The target was a DUF3788 family protein from Bacteroidota.

Target sequence: MKEEALKQLLRDPEQEPTEDLLRTVLSDSIFEVMKAVEQSFVSAGIDFEWRYYKDGKAWLGKATFKKKTMVWISAWEKCITAGFYFTEKTRSGVLDLSFSEEAKSTFADAKPIGKVIPLILEIKDKASLQDFNILLNHKMNLR

Starting minibinder sequence: MTKEEAIAKHLKEVESLAKEMLEEGDPFEDAVIAVMDLSIENADKYGFNKEDRKELLSKVLDVLFEQSKLFGVSEDKYALSIQDFVYLFTHN

The predicted pose of the binder on its target:
């Protein structure tokens, strides 16, 4: 992948990620992906908020349900990324879900960071949106 | 100051901050937020690159884990409390 394919968006602290800004900075297909992701949050009663973080110089989205972080969202030129965090206790339950075999292989081998295990999903099309919703619903049903 | 010396100084500050807050009865998640904020500030102050930040994170999380055990915080609560810290320090 070329470096430009991995370019992170939403990097101006003075430009809050409104729908209009997202429509302007995202391609049409990725904008529709972001709308679908937001609709999943609305439908599930999940609170979603963009906040600017100086450390990474980007607006990052945090989705919370009952005061627990469900997933982190960031906007990139060619995808929306979703960062899920699980534990060793929940690893096998995640691997039992029906989603991308590539993402499963990466997650199966992921080493814990301070007892949490990241699952980073790139969302860019209908198939990866389906994977996102499977993972989101699973995360919501964990304790 | 060397990277190793900066990390050691930071870890001492983290231990002191977390212990003080937990002794005062603050929730563990609030101590983690305060430690995360301190870690962001010091990583910037010391000019840490991406790999230095990952090393710092790992060592800070070890300190927080020991504090969690000392104050009777379950491993599940520890994991829930640190995931935002992990995301923010490992994202990009």
């Amino acid at each position: 992948m070329k470096e430009e394919a991995l370019k992170q968006l939403l990097r101006d602290p003075e430009q809050e990620p409104t729908e209009d800004l997202l429509r302007t900075v995202l391609s049409d297909s990725i904008f529709e992906v972001m709308k679908a992701v937001e609709q999943s949050f609305v439908s599930a009663g999940i609170d979603f908020e963009w906040r600017y973080y100086k450390d990474g110089k980007a607006w990052l989205g945090k989705a919370t349900f009952k005061k627990k972080t469900m997933v982190w969202i960031s906007a990139w030129e060619k995808c929306i990324t979703a960062g899920f965090y699980f534990t060793e206790k929940t690893r096998s339950g995640v691997l039992d879900l029906s989603f991308s075999e590539e993402a499963k292989s990466t997650f199966a081998d992921a080493k814990p960071i301070g007892k949490v295990i990241p699952l980073i999903l790139e969302i860019k099309d209908k198939a990866s949106l389906q994977d996102f919703n499977i993972l989101l619903n699973h995360k919501m049903n964990l304790r | 100051m060397t990277k190793e010396e900066a990390i050691a100084k930071h870890l001492k500050e983290v231990e002191s901050l977390a212990k003080e807050m937990l002794e005062e009865g603050d929730p563990f998640e609030d101590a983690v937020i305060a430690v995360m904020d301190l870690s962001i500030e010091n990583a910037d102050k010391y000019g840490f690159n991406k790999e230095d930040r990952k090393e710092l994170l790992s060592k800070v999380l070890d300190v927080l884990f020991e504090q969690s055990k000392l104050f009777g915080v379950s491993e599940d609560k520890y994991a829930l409390s640190i995931q935002d810290f992990v995301y923010l320090f490992t994202h990009n």

All structures and outcomes came from computing and comparing predicted interfaces, and none was measured.

The first mutant, L88H, within the binder's binding region, was predicted to strongly disfavor binding. Leu88, on binder helix 4, had rested against the target's Tyr53 and Trp72, and with histidine the binder could not be placed reliably. A polar ring was probably a poor substitute for leucine against those aromatic side chains.

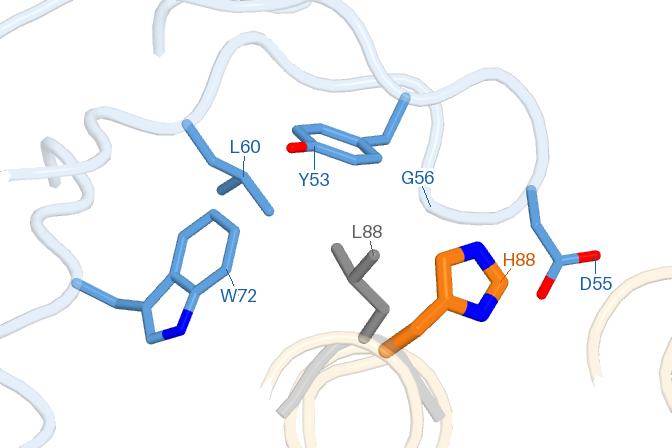
L88H near target Tyr53 and Trp72, with the old side chain gray, the new one orange and target residues blue. Throughout, dashed lines are the polar contacts of just the one model drawn; the text goes by what most predictions agree on, which may be fewer bonds.

The S58D mutant was a stronger predicted binder than the starting design and became the incumbent. Ser58, on binder helix 3, had no lasting contact with the target, and aspartate only grazed the target's Ile113, so the contacts did not explain the gain.

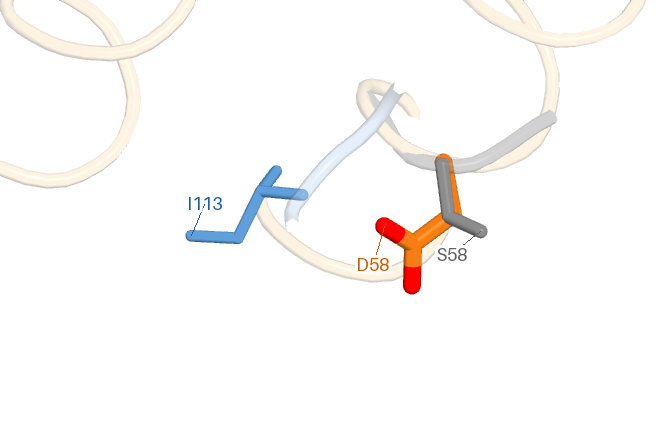
S58D beside target Ile113.

In predicted binding, the D30N mutant was essentially unchanged. Neither aspartate nor asparagine at this spot on binder helix 2 engaged the target consistently, which may be why removing the charge mattered so little. The incumbent stayed.

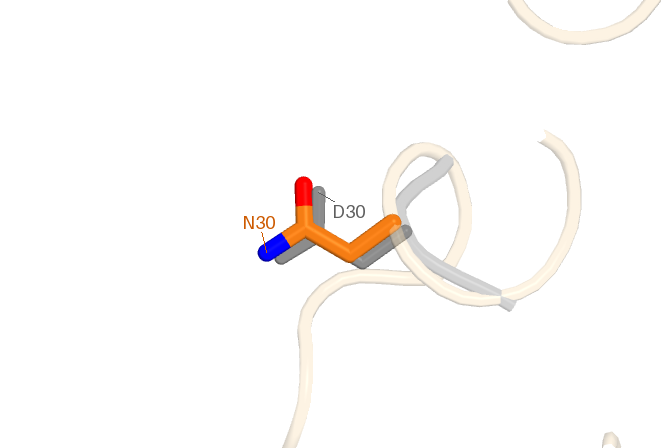
D30N, with no target residue close enough to draw.

The L61F+Y87W+L88E mutant brought no real predicted gain or loss and was set aside. The binder's Phe61 kept target Gly114 but lost Ile113. Its Trp87 reached target Tyr53 and Leu60 as well as Trp72 and Tyr85, while its Glu88 traded leucine's packing for a hydrogen bond to target Tyr53.

The whole binder also shifted, giving up salt bridges to target Asp55 and Lys89 and forming others to Lys68 and Lys115. Gains and losses may have cancelled, but no replacement could be judged alone.

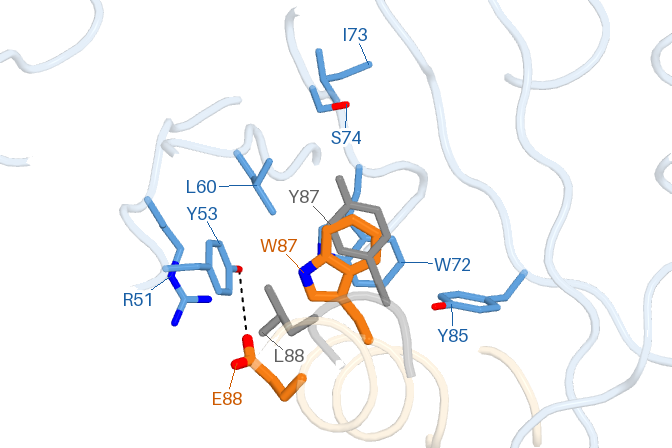
Y87W+L88E among target Tyr53, Leu60, Trp72 and Tyr85.

R53H+L80E+Q83E was predicted to favor complex formation, and all three joined S58D in the incumbent. On binder helix 4, Leu80 had lacked a steady partner, whereas Glu80 lay against target Lys68 and formed a salt bridge with it. The binder's Glu83 stayed against target Tyr85 and turned glutamine's hydrogen bond to target Lys139 into a salt bridge.

On binder helix 3, however, His53 lost arginine's salt bridge to target Asp55. Pairing two acids with two lysines plausibly outweighed that loss.

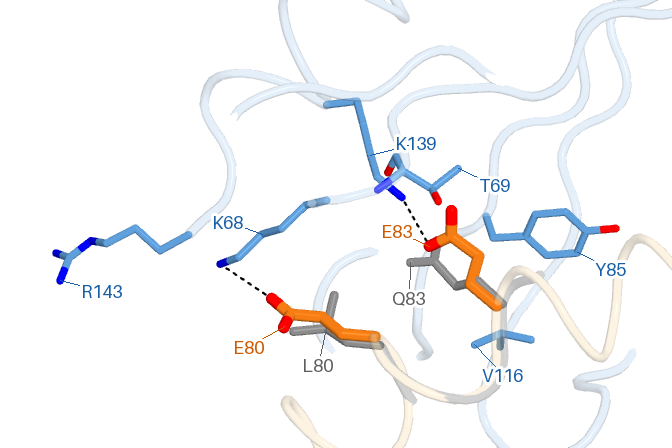
L80E+Q83E near target Lys68, Tyr85 and Lys139.

V86I, in the binding region of helix 4, disfavored modelled binding and was not kept. The binder's Val86 had nestled against target Tyr85, Ile113 and Val116, and isoleucine retained only the first two. Both side chains are hydrophobic and branched, so the extra carbon presumably spoiled a close fit.

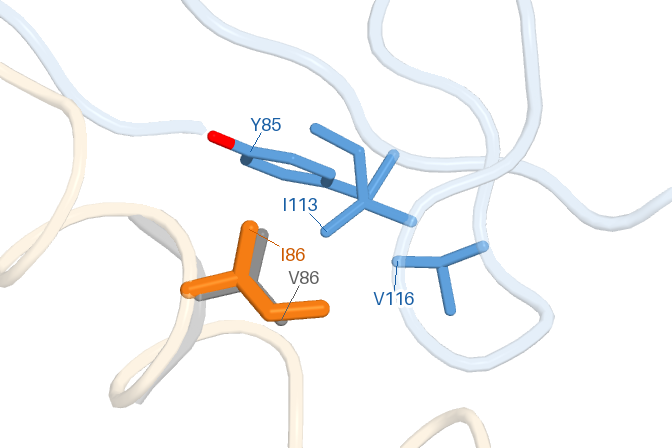
V86I among target Tyr85, Ile113 and Val116.

The F65V+A79V+E80R mutant was a far weaker predicted binder than the incumbent, with no dependable bound arrangement. In the incumbent, Phe65 had leaned on target Lys115, Ala79 had brushed target Thr87, Lys115 and Val116, and Glu80 had paired with target Lys68. Lost packing, crowding or a positive charge facing lysine could each have contributed.

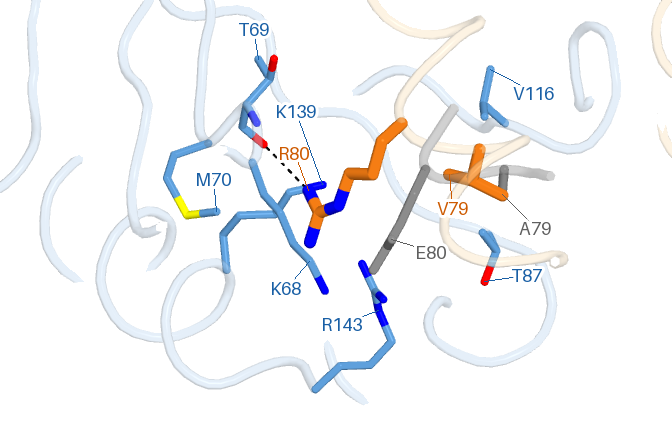
A79V+E80R near target Lys68, Thr87 and Val116.

As for binding, the E83F mutant was predicted to be severely impaired. Phenylalanine kept contact with target Tyr85 and added Thr69, Trp72 and Phe84, but gave up the salt bridge to target Lys139. Touching more of the surface apparently could not make up for leaving that lysine without its polar partner.

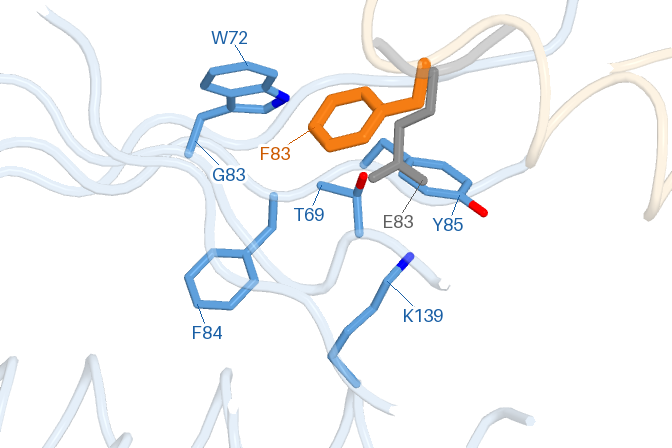
E83F among target Thr69, Trp72, Phe84, Tyr85 and Lys139.

The L88F mutant was one to drop, with much worse predicted binding. The binder's leucine had touched both Tyr53 and Trp72 of the target, while phenylalanine held only Tyr53. Together with the histidine result, this suggested that a flat, rigid ring fitted poorly here, even a hydrophobic one.

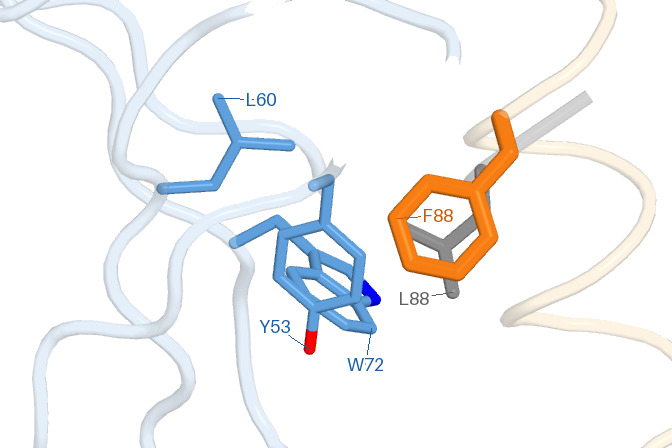
L88F near target Tyr53, Leu60 and Trp72.

D84Q was predicted to strongly disfavor complex formation. The binder's Asp84 had made a salt bridge to target Lys62 and hydrogen bonds to target Thr69 and Trp72. Glutamine, longer and uncharged, kept only the packing against Trp72.

Although binder Glu83 picked up a hydrogen bond to that tryptophan, binder Leu88 lost touch with it, and the salt bridges to target Lys68 and Lys89 disappeared. The short carboxylate seemed to help seat the whole helix, and it stayed.

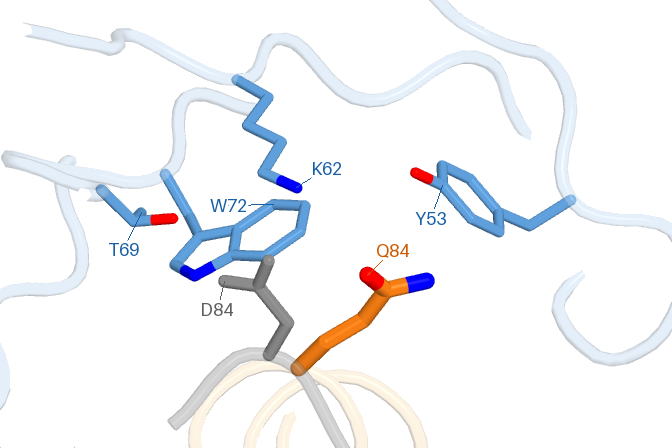
D84Q near target Lys62, Thr69 and Trp72.

Y87T, also in the binding region, heavily disfavored computed binding. The binder's Tyr87 had spanned target Leu60, Trp72 and Tyr85. Threonine still touched Trp72 and hydrogen-bonded to Tyr85, but no longer reached Leu60.

Nearby, binder Leu88 gained contact with target Asp55, but the binder's Glu83 lost its salt bridge and its Asp84 lost its hydrogen bonds. A large ring probably supported those neighbors, which would fit the earlier tolerance of tryptophan in a combined mutant.

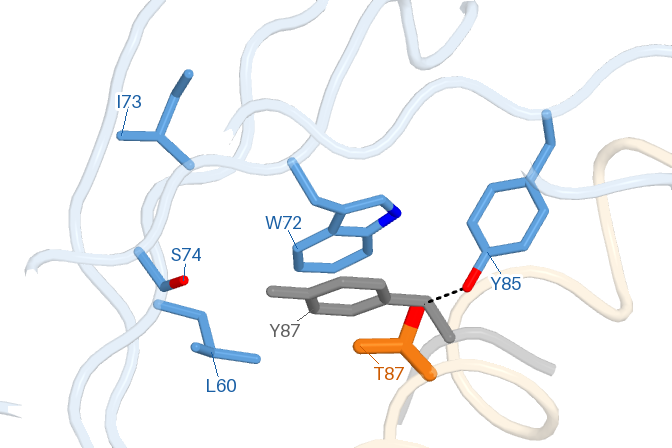
Y87T among target Leu60, Trp72 and Tyr85.

The K50Y+D76E+E80F mutant was a weaker predicted binder than the incumbent, and it sat differently on the target. The binder's Tyr50 lost lysine's faint contact with target Asp55 and Gly56. Its Glu76 merely skimmed target Lys115, where aspartate had paired with target Lys89, and its Phe80 left target Lys68 for Ile113 and Gly114. The lost salt bridges may have helped orient the binder, though the replacements were not tested separately.

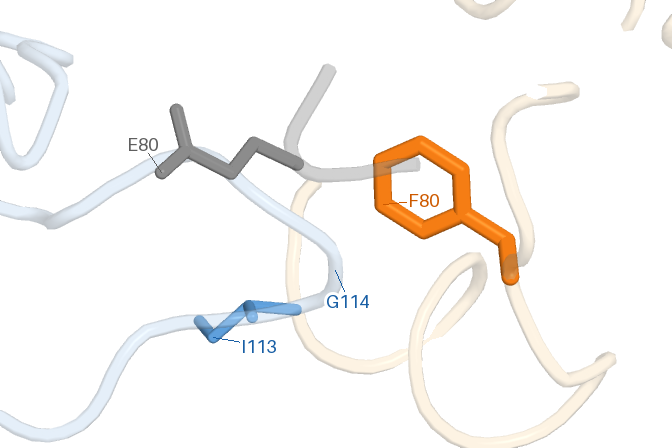
E80F near target Ile113 and Gly114, with the old binder laid onto the new pose.

Predicted binding was badly impaired in the F65I+A79L+L88F mutant, and no trustworthy complex emerged. The replacements removed the binder's ring from target Lys115, added bulk near target Thr87 and Val116, and changed the leucine facing target Tyr53 and Trp72. L88F had been very damaging alone and might have sufficed, so this said little about the other two.

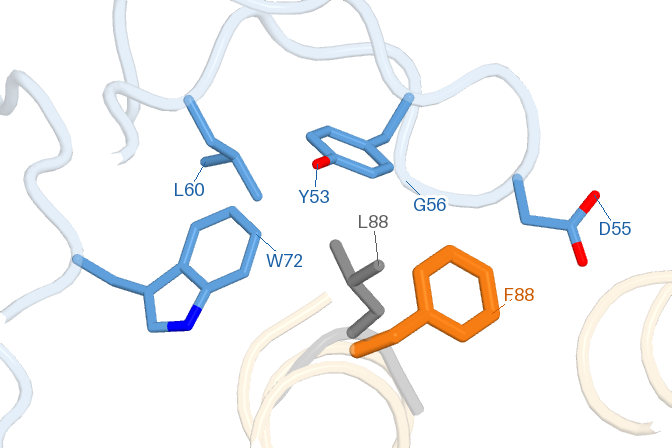
L88F beside target Tyr53, Leu60 and Trp72.

The V86Y mutant was another to discard, expected to bind far worse. Valine had fitted against target Tyr85, Ile113 and Val116, but with tyrosine the binder found no convincing position. Since even isoleucine had been a setback, this hydrophobic patch probably had little spare room.

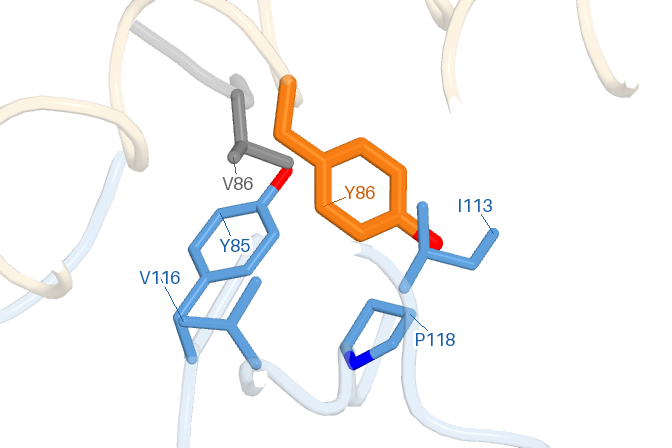
V86Y among target Tyr85, Ile113, Val116 and Pro118.

A79K sharply disfavored complex formation in the prediction, leaving the binder's placement uncertain. Its Ala79 had made only light contact with target Thr87, Lys115 and Val116, but light contact need not mean free space. A long, positive side chain may have crowded the site or been repelled by that target lysine.

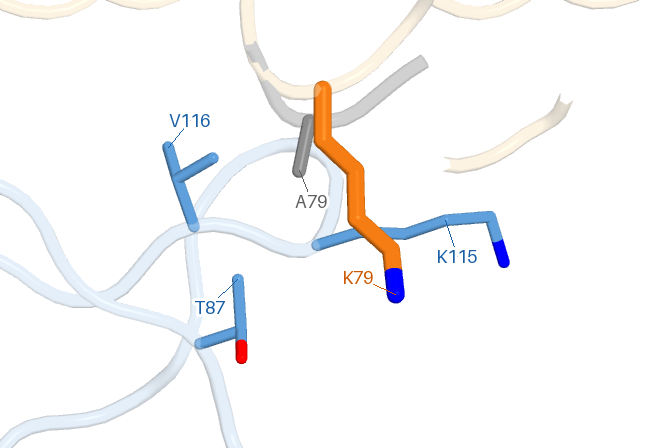
A79K near target Thr87, Lys115 and Val116.

Within the binding region, E83A was predicted to greatly disfavor binding. Alanine touched target Trp72 and Tyr85 but could not pair with Lys139, and the bridge from binder Glu80 to target Lys68 went too. A small and a large nonpolar replacement had now both fared badly, pointing to the lost polar interaction more than to size.

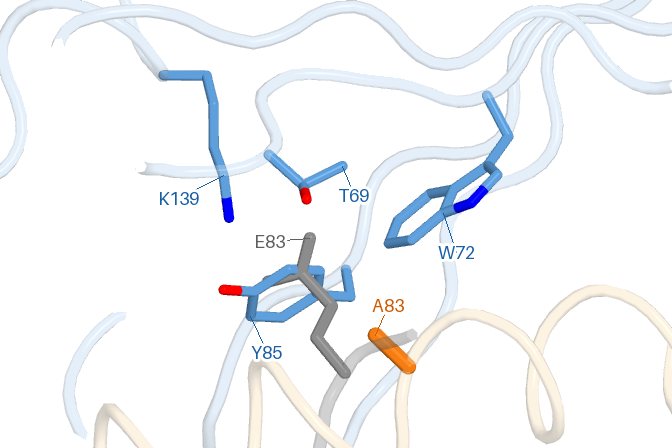
E83A near target Trp72, Tyr85 and Lys139.

The H53R mutant was a stronger predicted binder than the incumbent and took its place. The binder's His53 had hardly reached target Asp55, and the longer, positively charged arginine restored the original salt bridge. This reversal implied that R53H had been a cost in its triple mutant, and that the gain had come from L80E+Q83E taken together.

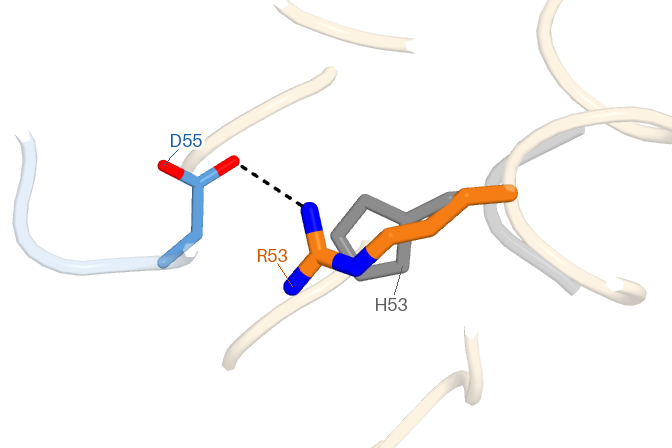
H53R beside target Asp55.

That made S58D+L80E+Q83E the best design overall, with a confidently modelled interface and far better predicted binding than the start.

Final sequence: MTKEEAIAKHLKEVESLAKEMLEEGDPFEDAVIAVMDLSIENADKYGFNKEDRKELLDKVLDVLFEQSKLFGVSEDKYAESIEDFVYLFTHN

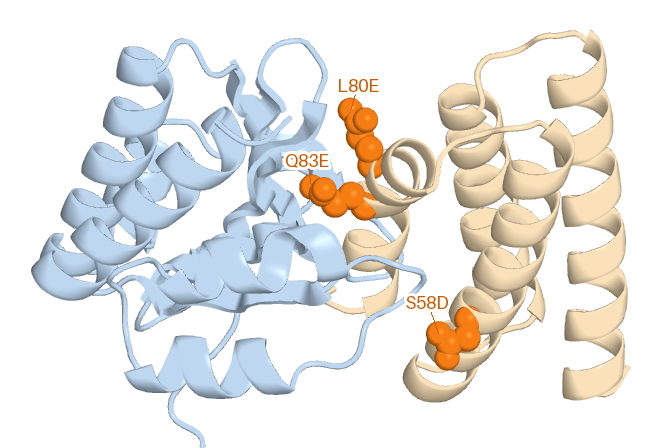
The final complex, with the target pale blue, the binder pale orange and the side chains that differ from the start as orange spheres.

So what did this target want from a binder? The predictions favored an interface carried by helix 4, with a closely fitted hydrophobic center. That meant a compact Val86 against target Tyr85, Ile113 and Val116, a large aromatic Tyr87 against target Trp72 and Tyr85, and an aliphatic Leu88 against target Tyr53 and Trp72.

Alongside that center, they favored acids facing lysines, with binder Asp76, Glu80, Glu83 and Asp84 meeting target Lys89, Lys68, Lys139 and Lys62, respectively. The evidence was firmest for Glu83 and Asp84, each of which was replaced alone. On binder helix 3, they favored Arg53 opposite target Asp55 and, for unclear reasons, Asp58, while the binder's Leu57, Leu61 and Phe65 covered the target loop from Ile113 to Lys115.

The changes to avoid in the binder, according to the predictions, were lysine at 79, nonpolar side chains at 83, glutamine at 84, extra bulk at 86, a small side chain at 87 and rings at 88.